# Minibinder substitutions against RNA polymerase sigma-70 factor

The target is RNA polymerase sigma-70 factor from Sphingobacteriaceae.

Target sequence: MNIHKSSDQELMVLLKAKDHAAFTEIYNRYWAILFRHARRMLHDEDEAADVVQEIFTQIWKKSADIQITTTLSSYLYTTVRNKTIDMINRGRLAKNYLASLDSFIDHGQYVTDDQVRYNEFAALIDQEISKLPQNIRETFQLSRKTNLSYKEIATEMNISDDSVKKRISKALKILRVKFGASIIILVNIFP

Starting binder sequence: MSLIRIFLRTLLDLEIEMDDEESPEETIKDALRRFKEEAKENGIKVTEENIKLYRLASEIIVASQ

Structure prediction before any mutation:
Amino acid sequence: MNIHKSSDQELMVLLKAKDHAAFTEIYNRYWAILFRHARRMLHDEDEAADVVQEIFTQIWKKSADIQITTTLSSYLYTTVRNKTIDMINRGRLAKNYLASLDSFIDHGQYVTDDQVRYNEFAALIDQEISKLPQNIRETFQLSRKTNLSYKEIATEMNISDDSVKKRISKALKILRVKFGASIIILVNIFP
Amino acid sequence: MSLIRIFLRTLLDLEIEMDDEESPEETIKDALRRFKEEAKENGIKVTEENIKLYRLASEIIVASQ
Repeated sequence: MNIHKSSDQELMVLLKAKDHAAFTEIYNRYWAILFRHARRMLHDEDEAADVVQEIFTQIWKKSADIQITTTLSSYLYTTVRNKTIDMINRGRLAKNYLASLDSFIDHGQYVTDDQVRYNEFAALIDQEISKLPQNIRETFQLSRKTNLSYKEIATEMNISDDSVKKRISKALKILRVKFGASIIILVNIFP
Repeated sequence: MSLIRIFLRTLLDLEIEMDDEESPEETIKDALRRFKEEAKENGIKVTEENIKLYRLASEIIVASQ
């Protein structure tokens, strides 16, 4: 049998039996993709390599107990995200996620309408936008509520094109810190 | 699959498949297409407000440090 042609599901069956060749093939298929993802989040190649190494170590150790409920790729990606988030949180202040996330999760048990639930998530993000520094917030909100170009926004706010670009970039980076962690948390608790 | 789950799953896929060599604009455009396609496959009507939120979330995800 050519292990390189085996499906991910077939490899998982073999991995549960502690097959070394199956583990090696899974590693070869996914190492680079997971490393690139971890590196993008951590901005550190050594830390990214450590995360991915730990993930494969855990997969090998837990292989007999892993139940296939989703695709292998989804499982691996979720695992690298969780581990990377844990590292980010340990390197940053705790609770650096959307402030209303806990309330959003708790309220969800009473809401069955998909569109209402989706709009509640939108409101959660709007709350974080409202916390941005005033000049950054005003520029960002204008860019989100209108179809104006950066030049048109610059004219409207009486600032340079470069200032508009810097303010919007800063807004997105601030939100990325909190939003990224929140997305990963939510993906792992939504069935 | 519910709409919020499709939202989260396709954003997860965006982050996995994101290529540093692709423009952020093209990356977001493709992610939005996938979101709409997945919603349609699940019988969910995507509103203009749904699209606005997804585009915002995608822009946040692709923002570089």

All structures here, and all gains, losses and ties in binding, are computed rather than measured.

## Trial 1: Arg5Gln

Arg5, in binder helix 1, rests against the target's Pro191 and hydrogen-bonds to its backbone. In the Arg5Gln variant, predicted binding is stronger than in the starting design. Gln5 keeps the hydrogen bond and packs against target Phe190, suggesting that a shorter, neutral donor suits this loop. The variant becomes the baseline, on which trials build until it is bettered.

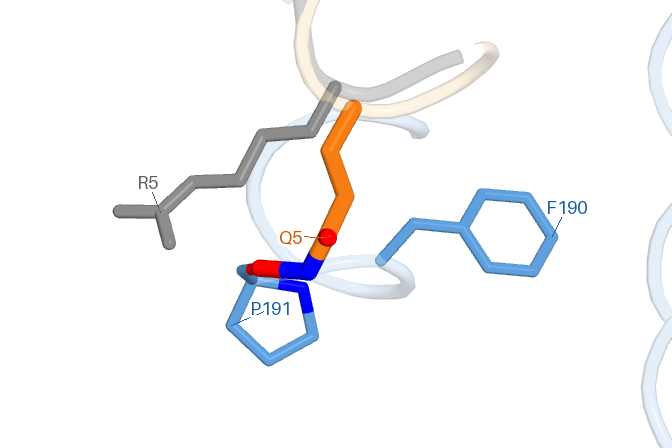
Arg5Gln beside target Phe190 and Pro191, with the old side chain gray, the new one orange and target residues blue. Dashes in these pictures mark polar contacts in a single prediction; some don't hold up in repeat predictions, and the text doesn't count them.

## Trial 2: Ser2Asn + Asp13Phe + Glu15Leu

The binder's loop residue Ser2 grazes target Asp114. In helix 1, Asp13 and Glu15 form salt bridges with target Arg81 and Arg176 respectively, and Glu15 also contacts target Arg40 and Met41. The variant has lower predicted affinity than the baseline.

Asn2 hydrogen-bonds to Asp114 and Leu15 meets target Ile184, but Phe13 finds no lasting partner. The binder shifts, losing backbone hydrogen bonds to Asp114. That movement and the missing salt bridges may outweigh the gains.

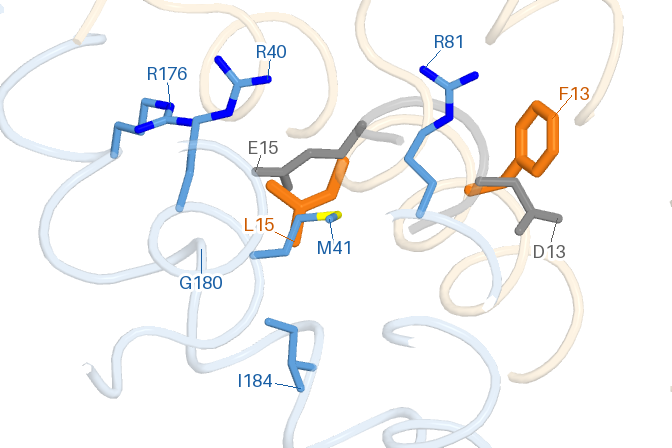
Glu15Leu and Asp13Phe, with target Arg40, Arg81, Arg176 and Ile184.

## Trial 3: Gln5Lys + Ile16Glu

Binder Gln5 contacts target Phe190 and Pro191, while Ile16, farther along helix 1, lies against target Met41, Tyr77 and Arg81. The predicted effect of this pair is unfavorable for binding. Lys5 still hydrogen-bonds to the target backbone, but Glu16 only brushes target His37 and Arg81. Lost nonpolar packing is a plausible cause.

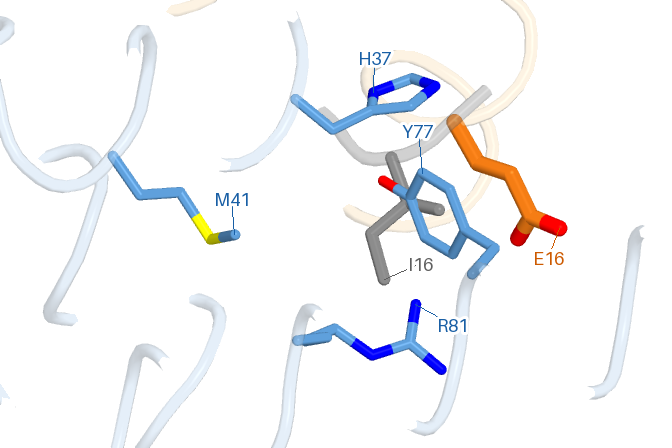
Ile16Glu with target His37, Met41, Tyr77 and Arg81.

## Trial 4: Gln5Lys + Ile61Val + Ser64Gly

Binder Gln5 hydrogen-bonds to target Pro191. In helix 3, Ile61 contacts target Arg176 and Phe179, and Ser64 skims target Lys173. Together, the substitutions tend to worsen predicted binding. Lys5 bonds to the backbone of target Phe190 and Pro191, Val61 keeps both partners, and Gly64 grazes Arg176. These contacts do not explain the decline.

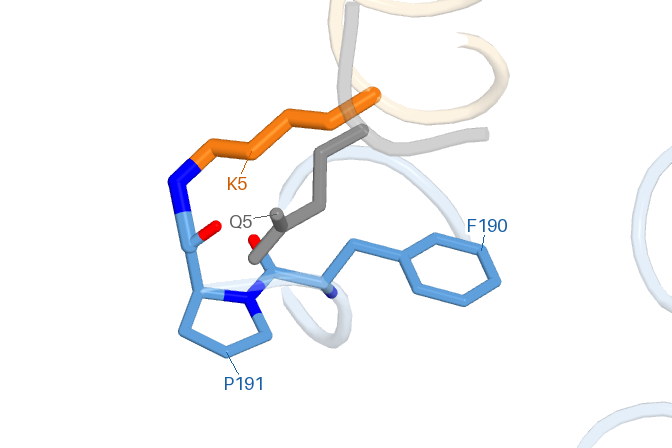
Gln5Lys beside target Phe190 and Pro191.

## Trial 5: Ile4Phe + Thr27Gln

Ile4, in binder helix 1, sits against target Tyr118 and Phe121, whereas Thr27 in helix 2 has no stable target contact. In this variant, modelled binding is stronger than in the baseline.

Phe4 keeps those partners and reaches target Phe104, Arg117 and Phe190. Its ring probably fills this aromatic pocket better, although its effect is not separated from that of Gln27. Both substitutions carry forward.

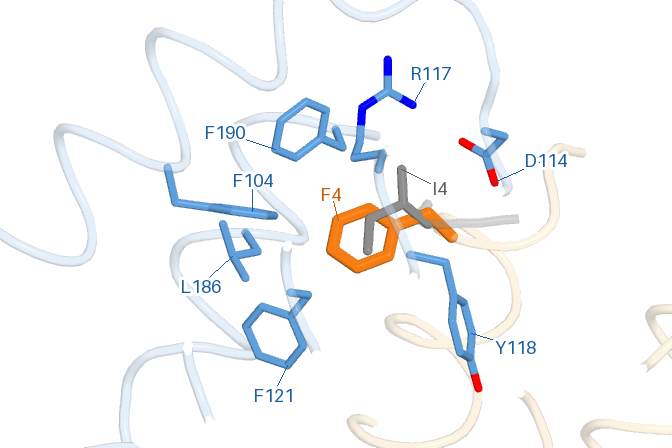
Ile4Phe among target Phe104, Arg117, Tyr118, Phe121 and Phe190.

## Trial 6: Phe4Val + Ile16Leu

Binder Phe4 occupies the aromatic pocket, and Ile16 touches target Tyr77. The variant's predicted affinity is far lower than the baseline's. Val4 packs only against target Arg117 and Tyr118, while Leu16 trades Tyr77 for target Met41 and Arg81. An underfilled pocket seems the likelier cause.

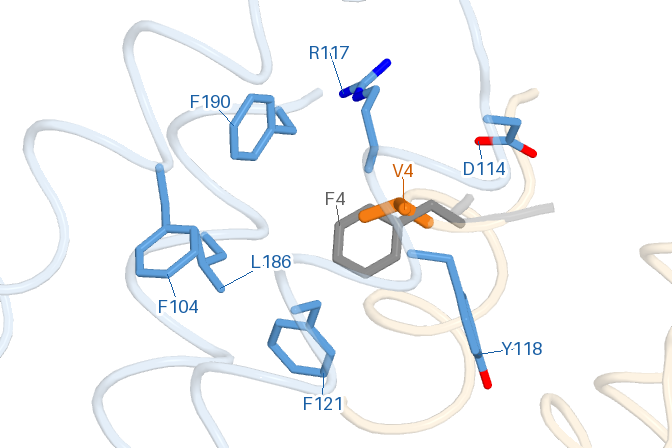
Phe4Val with target Phe104, Arg117, Tyr118, Phe121 and Phe190.

## Trial 7: Ser64Gly

Ser64, near the binder's end, lightly touches target Arg40 and Lys173. The computed effect of Ser64Gly is favorable for binding. Gly64 merely grazes target Arg176, so the contacts offer no clear reason. The substitution joins the baseline.

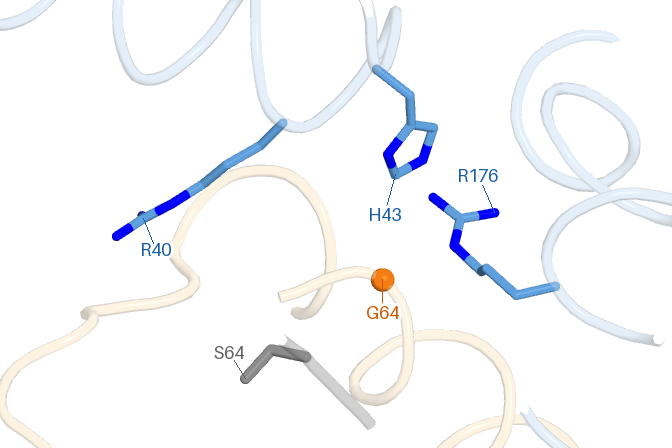
Ser64Gly with target Arg40, His43 and Arg176.

## Trial 8: Leu11Ala + Asn50Glu

Leu11 in binder helix 1 meets target Ile183, and Asn50 in helix 3 meets target Tyr118. This pair of substitutions tends to weaken predicted binding. Both contacts persist and Glu50 adds a hydrogen bond to target Gln115, but packing against target Tyr77 and Ile125 is lost elsewhere. Alanine may also bury too little nonpolar surface.

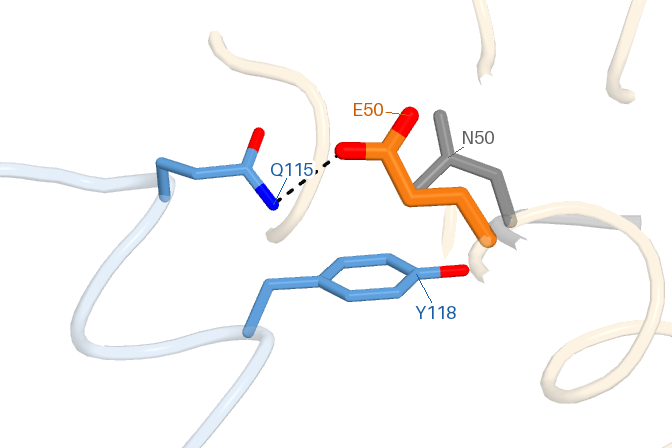
Asn50Glu beside target Gln115 and Tyr118.

## Trial 9: Gln5Lys + Ile61Val

Binder Gln5 hydrogen-bonds to target Pro191, and the backbone of Ile61 to target Arg176. With both replaced, binding is predicted to be weaker than in the baseline. Lys5 bonds instead to the backbone of target Val187 and Phe190, and Val61 scarcely reaches Arg176. Either change could contribute.

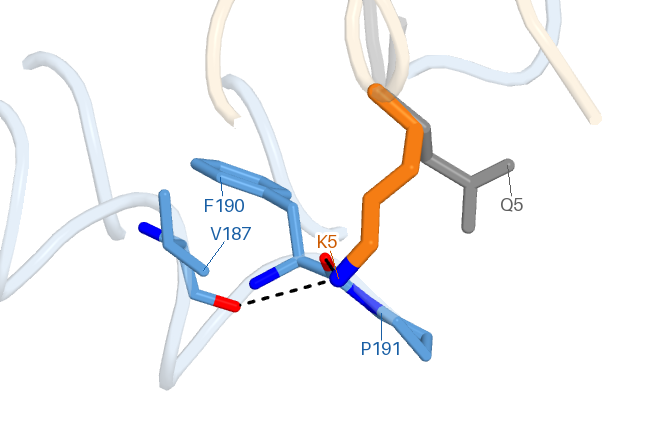
Gln5Lys with target Val187, Phe190 and Pro191.

## Trial 10: Phe35Asp

Phe35, in binder helix 2, makes only glancing contact with target Tyr118. Variant Phe35Asp has far lower computed affinity than the baseline. Asp35 has no persistent target partner, and binder Leu3 and Phe4 lose their backbone hydrogen bonds to target Asp114. The ring may brace helix 1 from within the binder, a job a small charged group would do poorly.

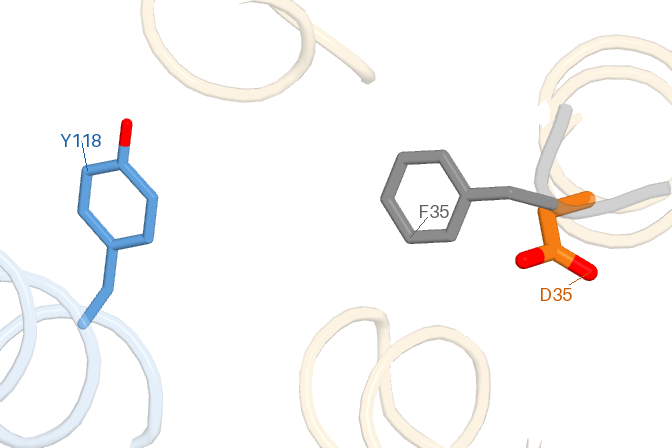
Phe35Asp near target Tyr118.

## Trial 11: Glu22Arg

Glu22 lies in a binder loop without sustained target contact. The predicted effect of Glu22Arg is neutral for binding. Arg22 also finds no partner, which probably explains why reversing the charge matters little. The baseline keeps Glu22.

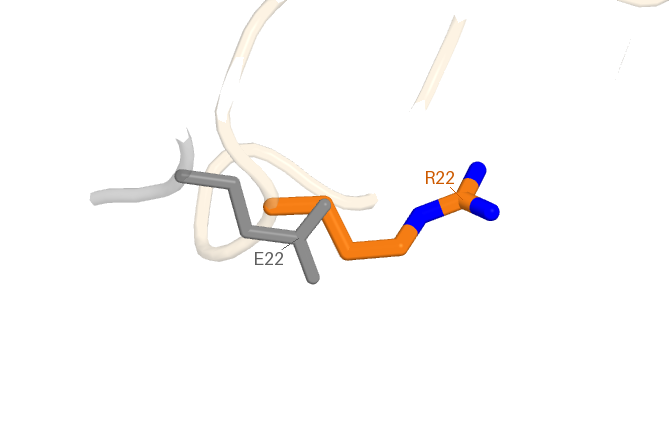
Glu22Arg, with no target residue close enough to show.

## Trial 12: Glu15Met + Ile16Met + Glu59Val

Binder Glu15 forms a salt bridge with target Arg176, Ile16 contacts target His37 and Tyr77, and Glu59 in helix 3 leans on target Leu172. The combination tends to improve predicted binding.

Met15 settles against target Gly180, Ile183 and Ile184, Met16 meets target Met41 and Arg81, and Val59 retains Leu172. Flexible nonpolar side chains may more than repay the lost salt bridge, though no substitution can be credited alone. All three carry forward.

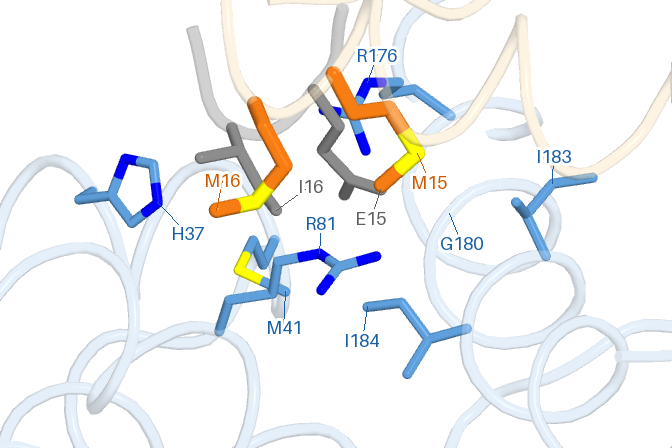
Glu15Met and Ile16Met with target Met41, Arg81, Arg176, Gly180, Ile183 and Ile184.

## Trial 13: Ala57Phe + Ile60Met

In binder helix 3, Ala57 touches target Phe179, and Ile60 nestles against target Leu175, Arg176 and Phe179. In this variant, modelled binding is far weaker than in the baseline. Phe57 adds target Phe121, Ile125 and Ile183, but binder Met60 and Leu11 lose Phe179, and Leu8 loses target Phe190. The bulky ring may crowd out existing packing, or methionine may fit less snugly.

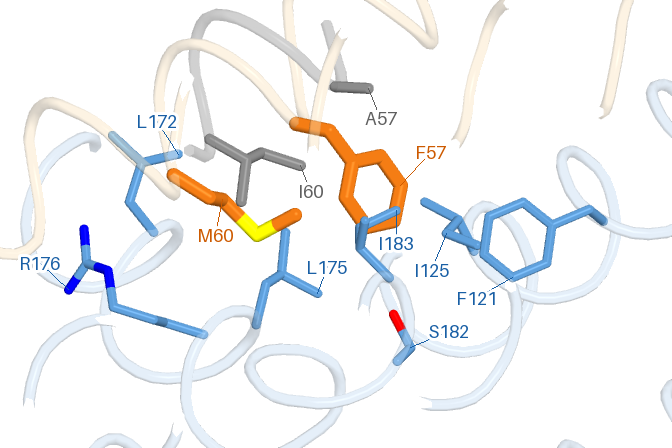
Ile60Met and Ala57Phe with target Phe121, Ile125, Leu175, Arg176 and Ile183.

## Trial 14: Gln5Arg + Phe7Lys + Ile60Thr

Binder Gln5 bonds to target Pro191, Phe7 in helix 1 lies against target Tyr118 and Phe121, and Ile60 covers the patch around target Leu175. The variant's predicted affinity is far below the baseline's. No reliable binding arrangement emerges, so its contacts are unknown. Polar groups at two hydrophobic sites plausibly undermine both contacting helices.

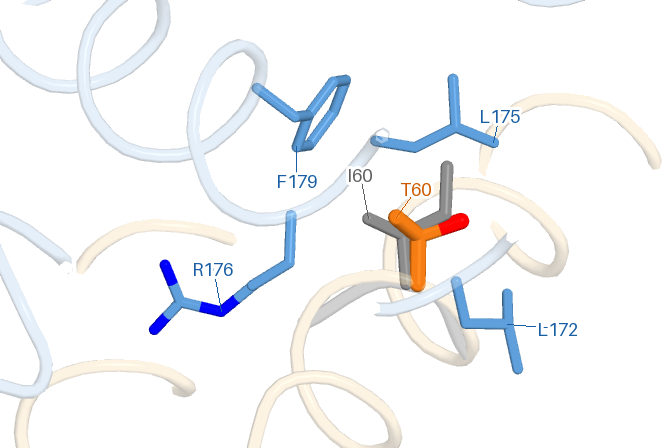
Ile60Thr laid onto the baseline's pose, with target Leu172, Leu175, Arg176 and Phe179.

## Trial 15: Ile61Val

Binder Ile61 touches target Phe179 and makes a backbone hydrogen bond to target Arg176. The computed effect of Ile61Val is unfavorable for binding. Val61 preserves both interactions, so the cause is unclear, though its shorter side chain may pack less fully. This cost could also account for the earlier losses alongside Gln5Lys.

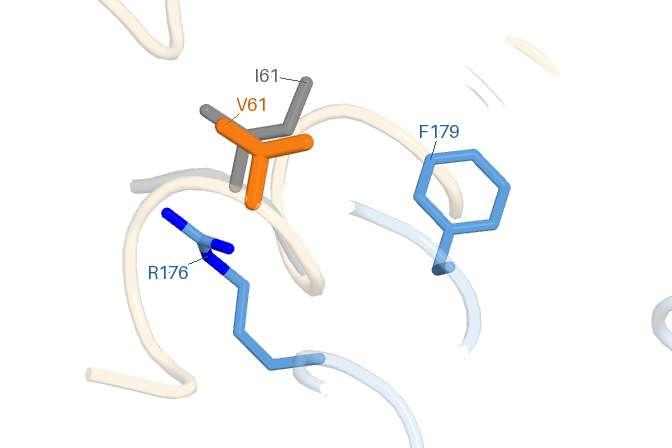
Ile61Val beside target Arg176 and Phe179.

## Trial 16: Gln5Val + Leu8Tyr

In binder helix 1, Gln5 bonds to target Pro191, and Leu8 rests among target Leu186, Val187 and Phe190. These substitutions tend to worsen predicted binding greatly. The variant cannot be placed on the target with confidence. Valine's side chain cannot hydrogen-bond, and tyrosine may be too large or polar for the leucine site.

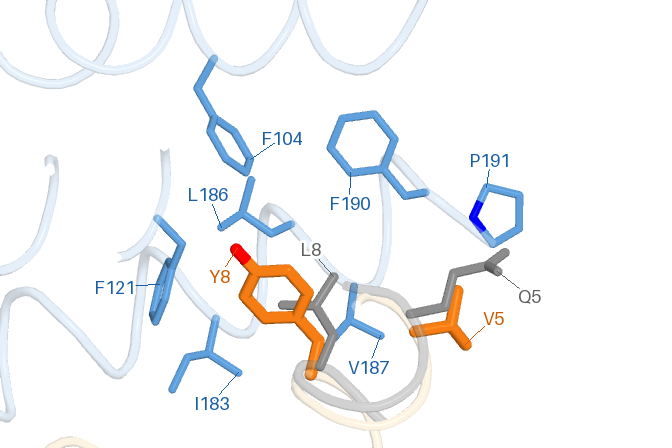
Leu8Tyr and Gln5Val with target Leu186, Val187, Phe190 and Pro191.

## Trial 17: Leu3Arg + Met18Ser

Leu3 in binder helix 1 contacts target Asp114 and Tyr118, while loop residue Met18 bonds through its backbone to target Arg40. In this variant, predicted binding is weaker than in the baseline.

Arg3 gains a salt bridge with Asp114 and a hydrogen bond to target Gln115, and Ser18 keeps the backbone bond. However, binder Asn50 loses Gln115 and Phe35 loses Tyr118, so arginine may be displacing useful interactions.

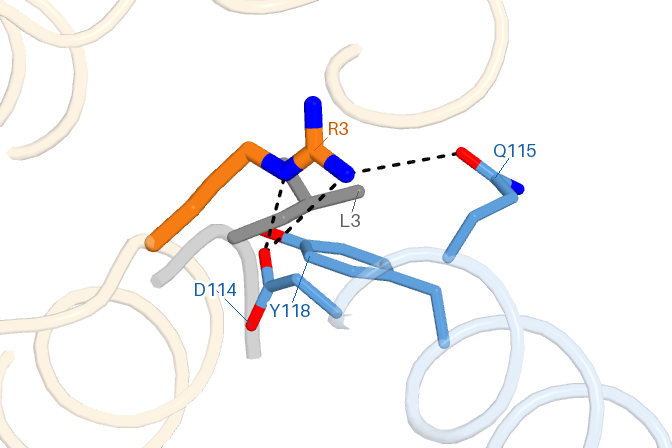
Leu3Arg with target Asp114, Gln115 and Tyr118.

## Trial 18: Gln5Ile + Val59Phe + Ile60Leu

Binder Gln5 bonds to target Pro191, Val59 touches target Leu172, and Ile60 contacts target Leu175, Arg176 and Phe179. The variant has far lower predicted affinity than the baseline. Phe59 adds target Phe140, but Ile5 meets target Phe190 without a hydrogen bond, and both Leu60 and binder Ile61 lose Arg176. The salt bridge from binder Asp20 to target Arg40 also disappears, suggesting a broadly disturbed fit.

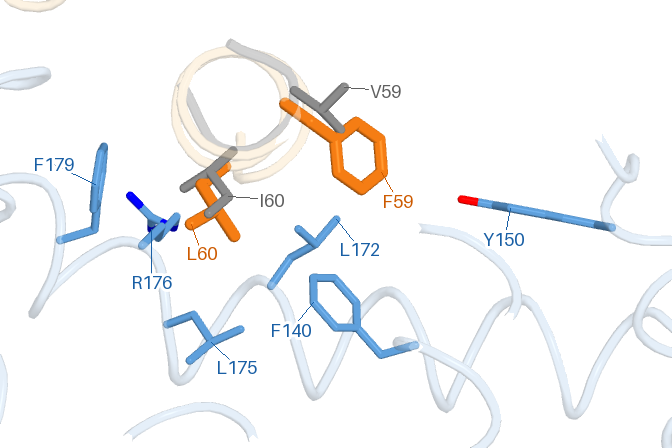
Ile60Leu and Val59Phe with target Phe140, Leu172, Leu175, Arg176 and Phe179.

## Ile4Phe + Arg5Gln + Glu15Met + Ile16Met + Thr27Gln + Glu59Val + Ser64Gly

The best design is the baseline established in trial 12. Its interface is confidently modelled, and its predicted binding is far better than the starting design's.

Final binder sequence: MSLFQIFLRTLLDLMMEMDDEESPEEQIKDALRRFKEEAKENGIKVTEENIKLYRLASVIIVAGQ

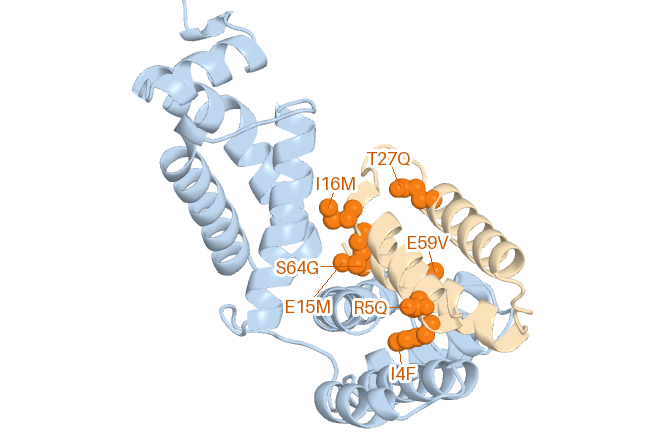
The final complex, with the target pale blue, the binder pale orange and side chains that differ from the start as orange spheres.

## What the target wants from a binder

The predictions favor closely fitted nonpolar side chains on binder helices 1 and 3. Helix 1 offers aromatic rings at positions 4 and 7 to target Tyr118 and Phe121, and leucines at 8, 11 and 12 to the target helix spanning Phe179 to Val187. Methionines at binder positions 15 and 16 are favored together with valine at 59. On helix 3, a small residue at 57 and isoleucines at 60 and 61 suit the surface around target Phe179.

The favored polar contacts join binder Gln5 to the backbone of target Pro191, the start of helix 1 to target Asp114, binder Asp20 to target Arg40, and binder Asn50 to target Gln115.

Single substitutions argue for glutamine at binder position 5 and glycine at 64, and against aspartate at 35 or valine at 61. Combined substitutions argue, less directly, against shrinking positions 4 or 11, enlarging 8 or 57, replacing Ile60, or placing charge at 3, 7 or 16. Across these predictions, a new contact is often a poor trade when established packing is lost with it.